# An antibody Fv against the YxeA family protein of Lactococcus

The starting design was an antibody Fv lying across the helical C-terminal end of a Lactococcus YxeA family protein, with its light chain also reaching the neighboring strands.

Target: MKKLGIFIASLLIIGGASFTWYSIDYGGSYYYAKILDDGTKKVSTTQVDKIWYTFSYQEEAYSENGKVKNINFTANRNLRHGAYLRLTYNYRKGVTKWEEVKKSDIPEKALNNLKMEELENS

Starting Fv: VH: QVQLQESGPGLVKPSETLSLTCSISGVSVSDAFWSWIRQSPGKGLEWIGYIFPDGGTNYNPSLKSRLTISVDTSKNQFSLKITSVTAADTAVYYCASRKLVRGQLKEYWGQGTPVTVSS VL: EIVLTQSPATLSVSPGGRASLSCRASQSIGHRLSWYQQKPGQAPRLVIYGKGKRATDISPRFSGSRSGTDFNLTISRMQSGDFAVYFCQQSNFDGSTFGQGTKLEIK

In silico complex, binder last:
Amino acid sequence: MKKLGIFIASLLIIGGASFTWYSIDYGGSYYYAKILDDGTKKVSTTQVDKIWYTFSYQEEAYSENGKVKNINFTANRNLRHGAYLRLTYNYRKGVTKWEEVKKSDIPEKALNNLKMEELENS
Amino acid sequence: QVQLQESGPGLVKPSETLSLTCSISGVSVSDAFWSWIRQSPGKGLEWIGYIFPDGGTNYNPSLKSRLTISVDTSKNQFSLKITSVTAADTAVYYCASRKLVRGQLKEYWGQGTPVTVSS
Amino acid sequence: EIVLTQSPATLSVSPGGRASLSCRASQSIGHRLSWYQQKPGQAPRLVIYGKGKRATDISPRFSGSRSGTDFNLTISRMQSGDFAVYFCQQSNFDGSTFGQGTKLEIK
């Protein structure tokens, strides 16, 4: 029987950067962010004039060592407010993947920074 | 109406333990972000450690091996211990808190308590 | 460890004038930085936090800004109560650090 998290698995896969950008050869590092607001809606068309939407995010994200980086990424929908994301960041390609994680999956230094940021952004 | 008051000995001998208590009124110790800060004579401020409302802690790495920060919810108190003190631990010690009140950050400080480490 | 370097060490400004205080981080700390005011014999008082937000009851004459790792506190139309020592603070990743202070004195 297929476990049809098609909805969940597809959203995690599609919402990340293109899989073609993810490369073991270049590696990546993890950054963690909390989604508090909607992304900026961008309208796109193809030569066939088919309209679709992407949502652009710019987030202060924290590595497992607590280093901060201003990271841009896109999603095919607005992400749930309150969600914690792990972003896979490649120096050459930017964000190649994002996925929702539990608060307990976030390294302590990154989590402390996210908690302080939330307190100071209110 | 939030008030913080530091208390403890003003003079501590070298190698002994510095022990301070912050008594809190107007807010529950479990509802706010709490920190200890010290200020050396004629010097700037140095963060000692903090605790989040959910219990997460962080300590200044240079002091961590000698620090204990604890919370007593029954007495509404927040405490600091620093073991094996030296003259470098001479400072004014402050307790402080941060709390969101109607979506805006409010910060409260005690008046500070001077501690001298001397023979 | 993140080091915050404040400049100048002392700044003299006439009443009614404009002060600009600098705080430079040794590495990227993102957008969040706090500024404190401290008068003799008193505890520090928060004036700016987060992304340049003014603390409760702080005059709009106080403004915080950032360019990369450089942060500035600007005080316009200086009043007698604004002359004090100012500290910047970051509370990033592994704790918190303070700058060494800028004394803002009457010219």

All structures here were modeled and every effect on binding is a prediction, with nothing measured. Numbering is sequential along each chain. Antibody residues are labeled heavy or light, and unlabeled residues belong to the target.

Heavy F33, Y50, F52, L100 and L105 gathered around the target's hydrophobic M116 and L119. Salt bridges joined heavy D54 to K103 and K115, heavy R98 and light R32 to E120, and light D94 to K109. On the strands, light H31 hydrogen-bonded to E60 and light F93 rested against G66.

## The helix face and its rim

In step 1, light I29Y, Y49R and S91L were predicted to destabilize the complex severely. Light Y49 had lain against E120 and light S91 against M116, while light I29 only grazed V68. The variant could not be placed reliably, leaving the cause unclear.

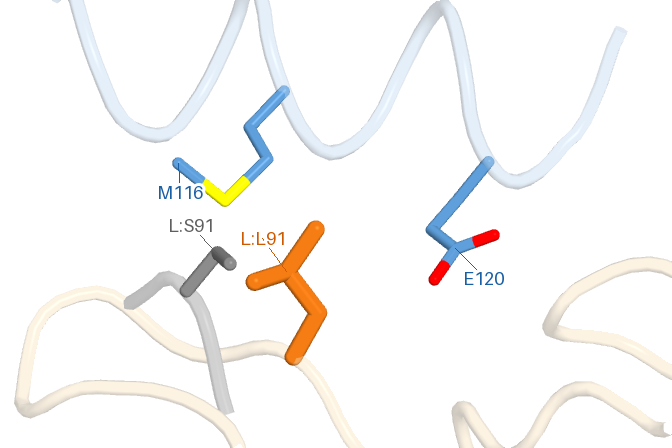
Light S91L is shown near target M116 and E120, with the old side chain gray, the new one orange and target residues blue. In every panel, a dashed line is a polar contact in that particular model; the discussion ignores those that don't recur across predictions.

Step 2 combined heavy F33L, heavy G56D and light K51Y, and predicted affinity decreased. The leucine still touched M116 and L119, the aspartate gained a salt bridge to K115, and the tyrosine found no steady partner. Heavy R98 and L105 lost contact with L119, which may have outweighed the new charge pair.

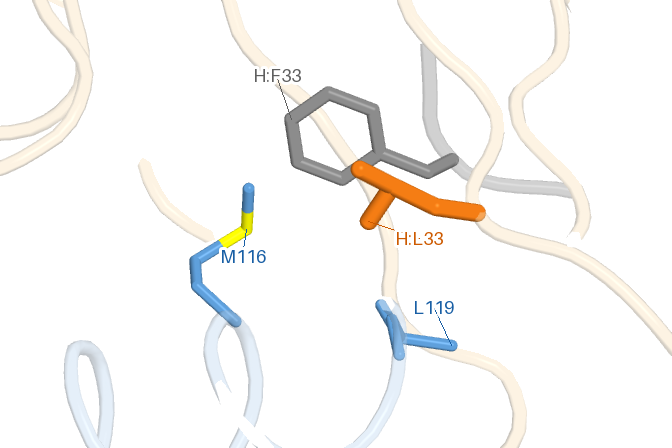
Heavy F33L is shown with target M116 and L119.

Heavy F52W and light N92F, in step 3, were predicted to strengthen binding and became part of the best design so far. Tryptophan kept the contacts with K115 and M116, reached L119, and hydrogen-bonded to N112, which a phenylalanine ring cannot do. Light 92, previously marginal, now touched M116 and bonded to N112 through its backbone. Either replacement could have supplied the gain.

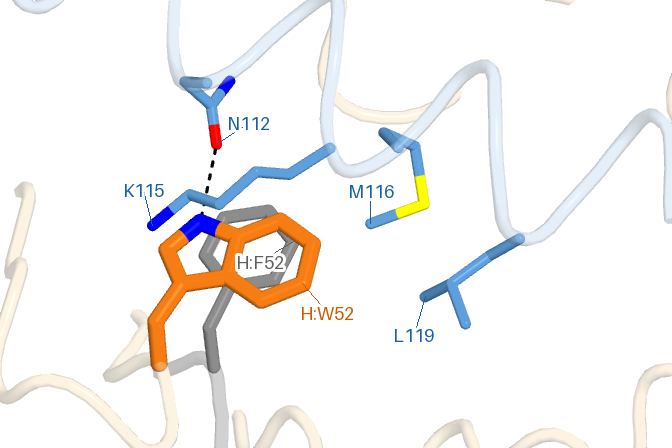
Heavy F52W is shown with target N112, K115, M116 and L119.

With heavy G103Y and light Y49F in step 4, predicted binding was greatly reduced. Light 49 still lay against E120, and the new tyrosine made no lasting contact. Heavy Y50 and W52 both lost their hydrogen bonds to N112, suggesting a shift across the interface.

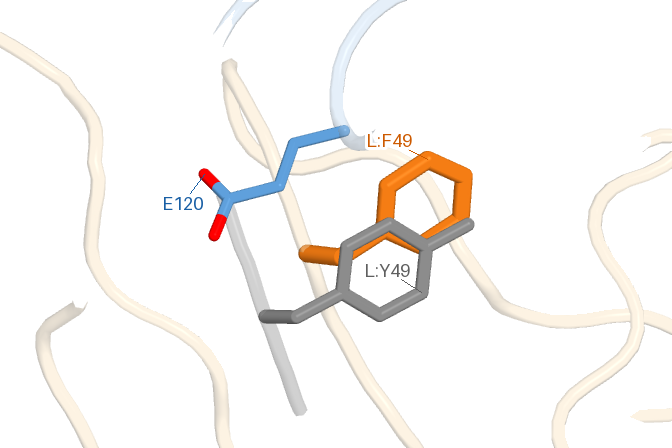
Light Y49F is shown beside target E120.

## CDR-L3, CDR-H2 and CDR-L1

Step 5, light F93N alone, increased predicted affinity and was carried forward. Phenylalanine had covered Y62, G66, K67 and V68. Asparagine hydrogen-bonded to the G66 backbone and to N113, touched K109, and added a backbone bond to N112. Its small amide apparently suited the polar gap between strand and helix. In the resulting design, light F92 covered the strand patch instead.

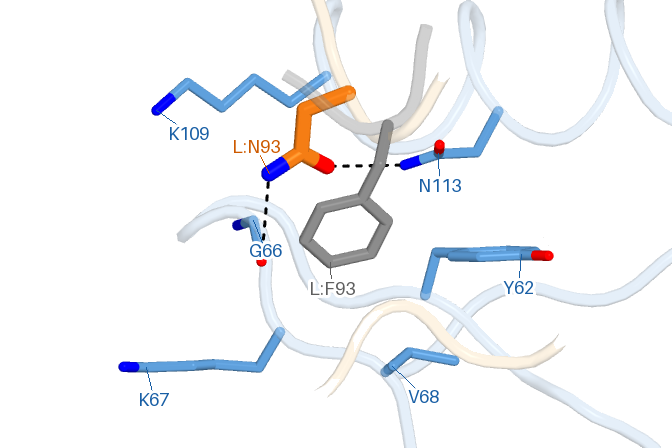
Light F93N is shown with target Y62, G66, K67, V68, K109 and N113.

Heavy W52M with light R32T, step 6, was computed to be highly unfavorable. No dependable arrangement emerged. Methionine lacks the indole that had bonded to N112, and threonine cannot reproduce arginine's salt bridge to E120, but their effects could not be separated.

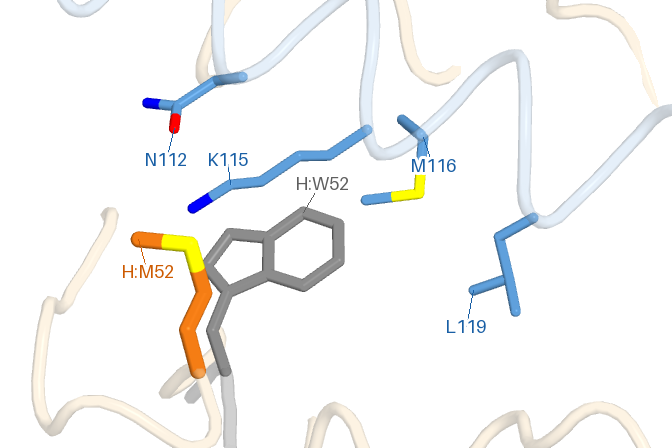
Heavy W52M is shown with target N112, K115, M116 and L119.

Step 7 joined heavy W52M to light H31N and F92N, and predicted affinity fell sharply. The binding geometry was again unresolved. Light H31 had bonded to E60, while the two aromatics had covered helix and strand, so losing both rings was a plausible cause.

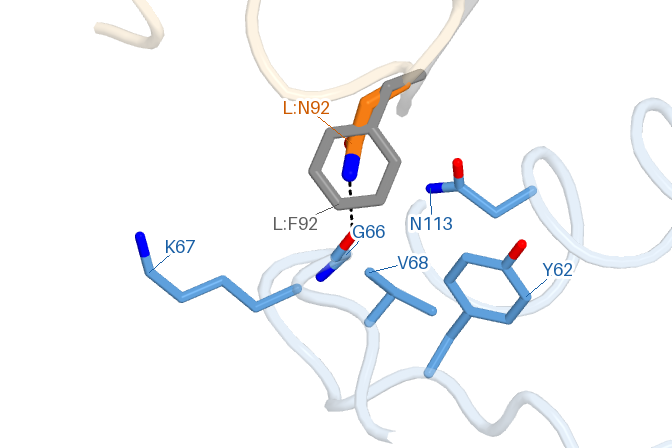
Light F92N is shown with target Y62, G66, K67, V68 and N113.

In step 8, light N93G was predicted to weaken binding greatly. Glycine retained only the backbone bond to N113, giving up the side-chain bonds to G66 and N113. It may also have loosened the loop. New hydrogen bonds from heavy N58 to E108 and N112 did not compensate.

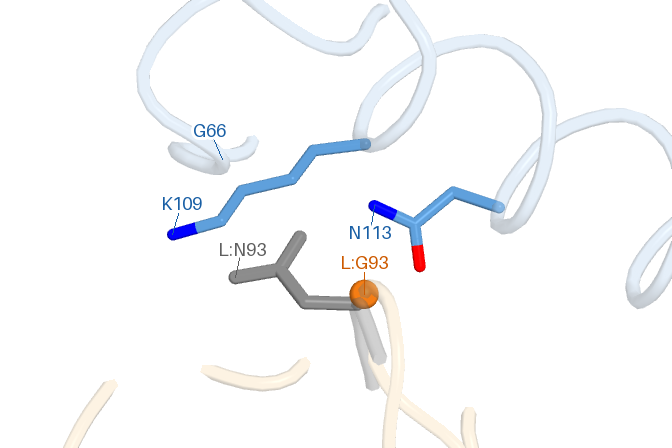
Light N93G is shown with target G66, K109 and N113.

## The light chain along helix and strands

Predicted binding was improved in step 9 by light H31N, R32L and Y49N, and all three entered the best design so far. Light 31 traded its E60 bonds for a backbone bond to N121. Light 32 gave up the E120 salt bridge and nestled against Y62, M116 and E117, surroundings that plausibly suit leucine. Light 49, formerly just touching E120, now hydrogen-bonded to that residue's backbone and to N121. Individual contributions were not isolated, but evidently neither light H31 nor that salt bridge was indispensable.

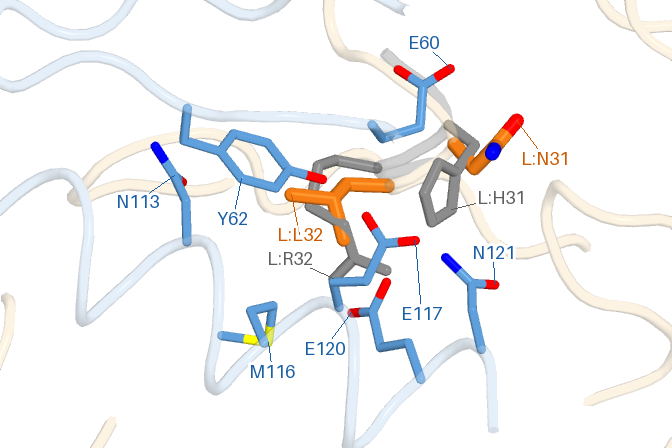
Light R32L and H31N are shown with target E60, Y62, N113, M116, E117, E120 and N121.

Step 10 introduced heavy Y50P, heavy L100I and light N93P, which were predicted to destabilize the complex strongly. The model offered no trustworthy placement. Proline has neither the hydroxyl of heavy Y50, which had bonded to N112, nor the side-chain amide and backbone NH of light N93. Heavy L100 had touched L119 and S122, and its part was unclear.

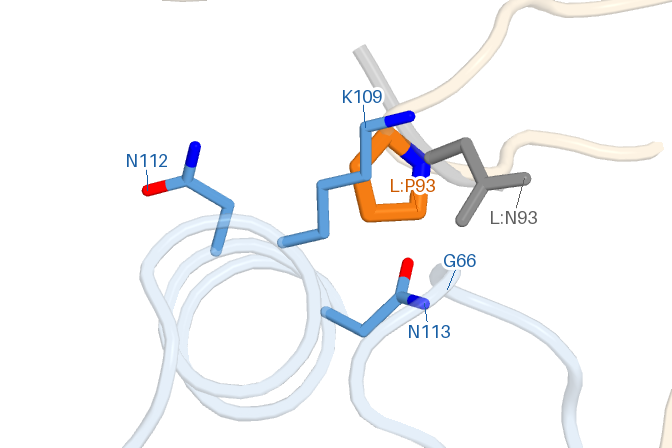
Light N93P is shown with target G66, K109, N112 and N113.

Light N93I, step 11, decreased predicted affinity. Isoleucine preserved the contacts with G66 and K109 and the backbone bonds to N112 and N113, but lost the side-chain hydrogen bonds. Read alongside phenylalanine and glycine, this suggested that filling the space helped and that the amide added something further.

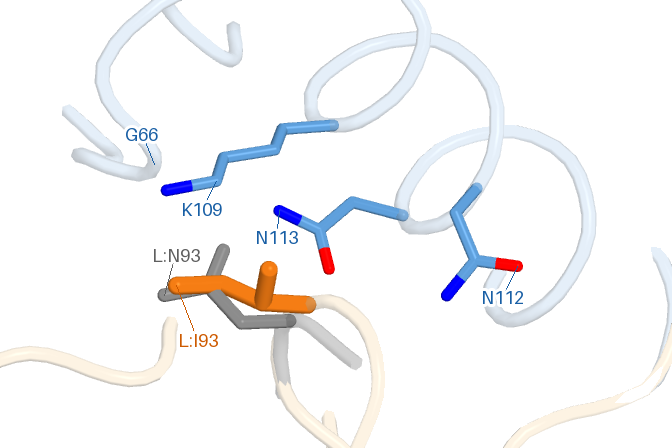
Light N93I is shown with target G66, K109, N112 and N113.

For heavy W52Y with light F92N in step 12, predicted binding was drastically reduced. No convincing complex was obtained. As in step 7, the tryptophan on the helix and the phenylalanine on the strand changed together, and keeping an aromatic at heavy 52 was not enough.

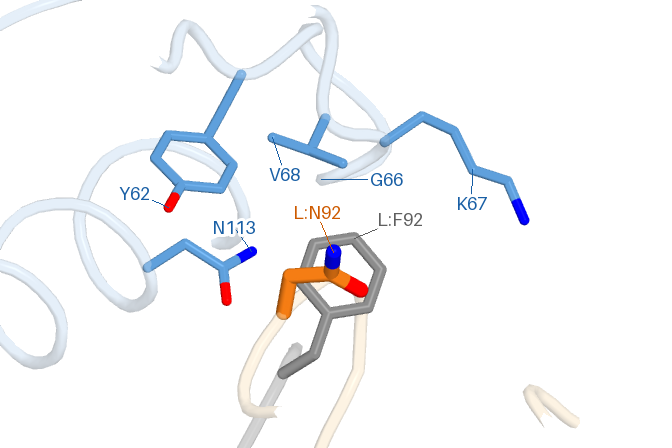
Light F92N is shown against target Y62, G66, K67, V68 and N113.

Step 13, light K51R with F92I, was computed to be unfavorable. Arginine kept the contact with N121 and added a salt bridge to E117. Isoleucine, however, reached only V68, where phenylalanine had also spanned Y62, G66, K67 and N113. The lost coverage was the likelier explanation.

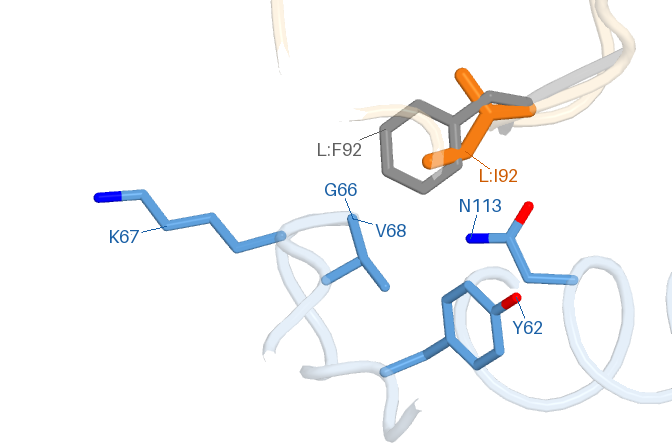
Light F92I is shown with target Y62, G66, K67, V68 and N113.

## CDR-H3 and the nearby light loops

Heavy L100I, heavy G103L and light S91D, in step 14, were predicted to weaken binding severely. The variant's position was uncertain. Light S91 had touched M116 and hydrogen-bonded to E120, so aspartate might have put like charges together, although the heavy replacements near L119 and S122 could also have been responsible.

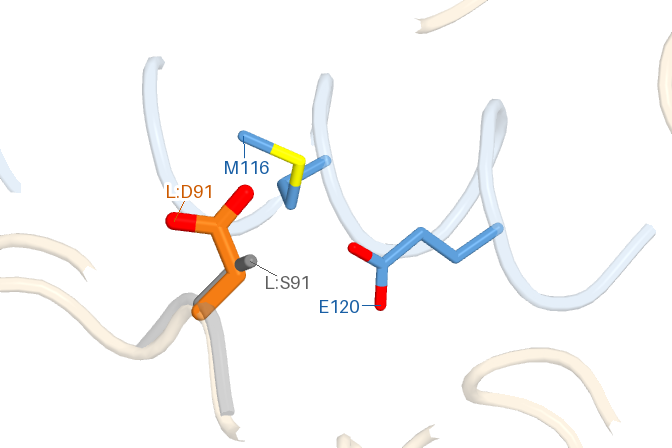
Light S91D is shown near target M116 and E120, with the variant laid onto the earlier design's pose.

After heavy K99R in step 15, predicted binding was essentially unchanged, and the lysine stayed. Both side chains only brushed L119, consistent with a peripheral position tolerating a conservative swap.

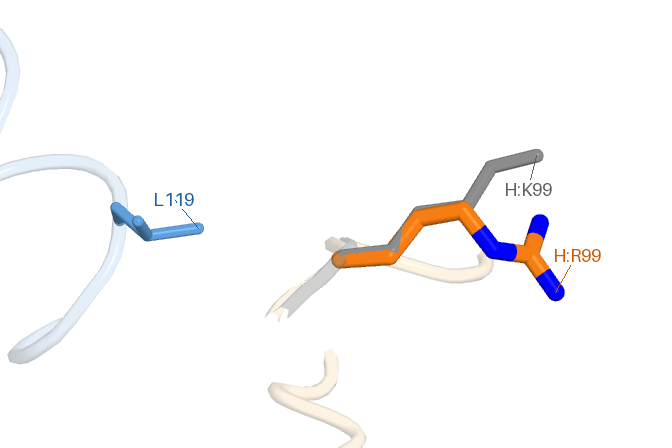
Heavy K99R is shown near target L119.

In step 16, light G30T caused a large decrease in predicted affinity. Glycine had sat at the fringe of E60 and V68. Threonine pressed against V68, while light N31 lost its bond to N121, light L32 left Y62, and light N49 lost close contact with N121. The branched side chain probably displaced the loop.

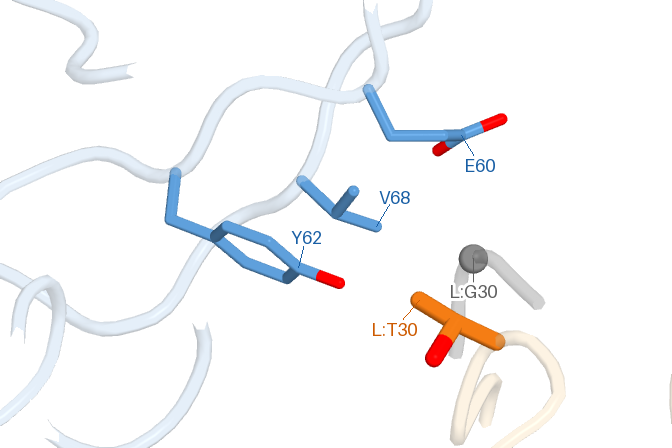
Light G30T is shown with target E60, Y62 and V68.

## What the target wants

The best design overall came from step 9, with predicted binding far stronger than at the start and a confidently modeled interface. It carried heavy F52W and light H31N, R32L, Y49N, N92F and F93N.

Final Fv: VH: QVQLQESGPGLVKPSETLSLTCSISGVSVSDAFWSWIRQSPGKGLEWIGYIWPDGGTNYNPSLKSRLTISVDTSKNQFSLKITSVTAADTAVYYCASRKLVRGQLKEYWGQGTPVTVSS VL: EIVLTQSPATLSVSPGGRASLSCRASQSIGNLLSWYQQKPGQAPRLVINGKGKRATDISPRFSGSRSGTDFNLTISRMQSGDFAVYFCQQSFNDGSTFGQGTKLEIK

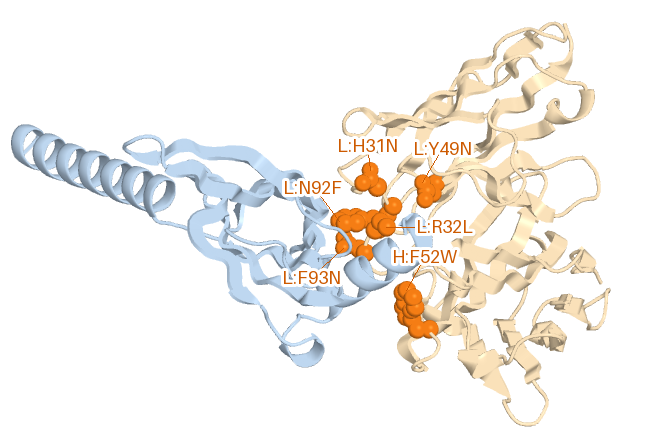
The whole final complex is shown with the target pale blue, the binder pale orange and the side chains that differ from the start as orange spheres.

The predictions favor hydrophobic cover over M116 and L119, supplied by heavy F33, Y50, W52, L100 and L105 and light L32, with heavy Y50 and W52 also hydrogen-bonding to N112. They favor a broad ring at light 92 over Y62 and V68, and a small amide at light 93 linking G66 to N113, the best-isolated preference. The helix end suits polar partners, such as light N49 for N121 and light S91 for E120, while heavy D54 and R98 complement the charges of K115 and E120.

The predictions argue against a branched side chain in place of glycine at light 30, glycine or hydrophobic residues at light 93, and trading hydrophobic coverage for peripheral salt bridges. Replacing heavy W52, heavy G103, light S91 or light F92 also looks risky, though those changes were only tried alongside others.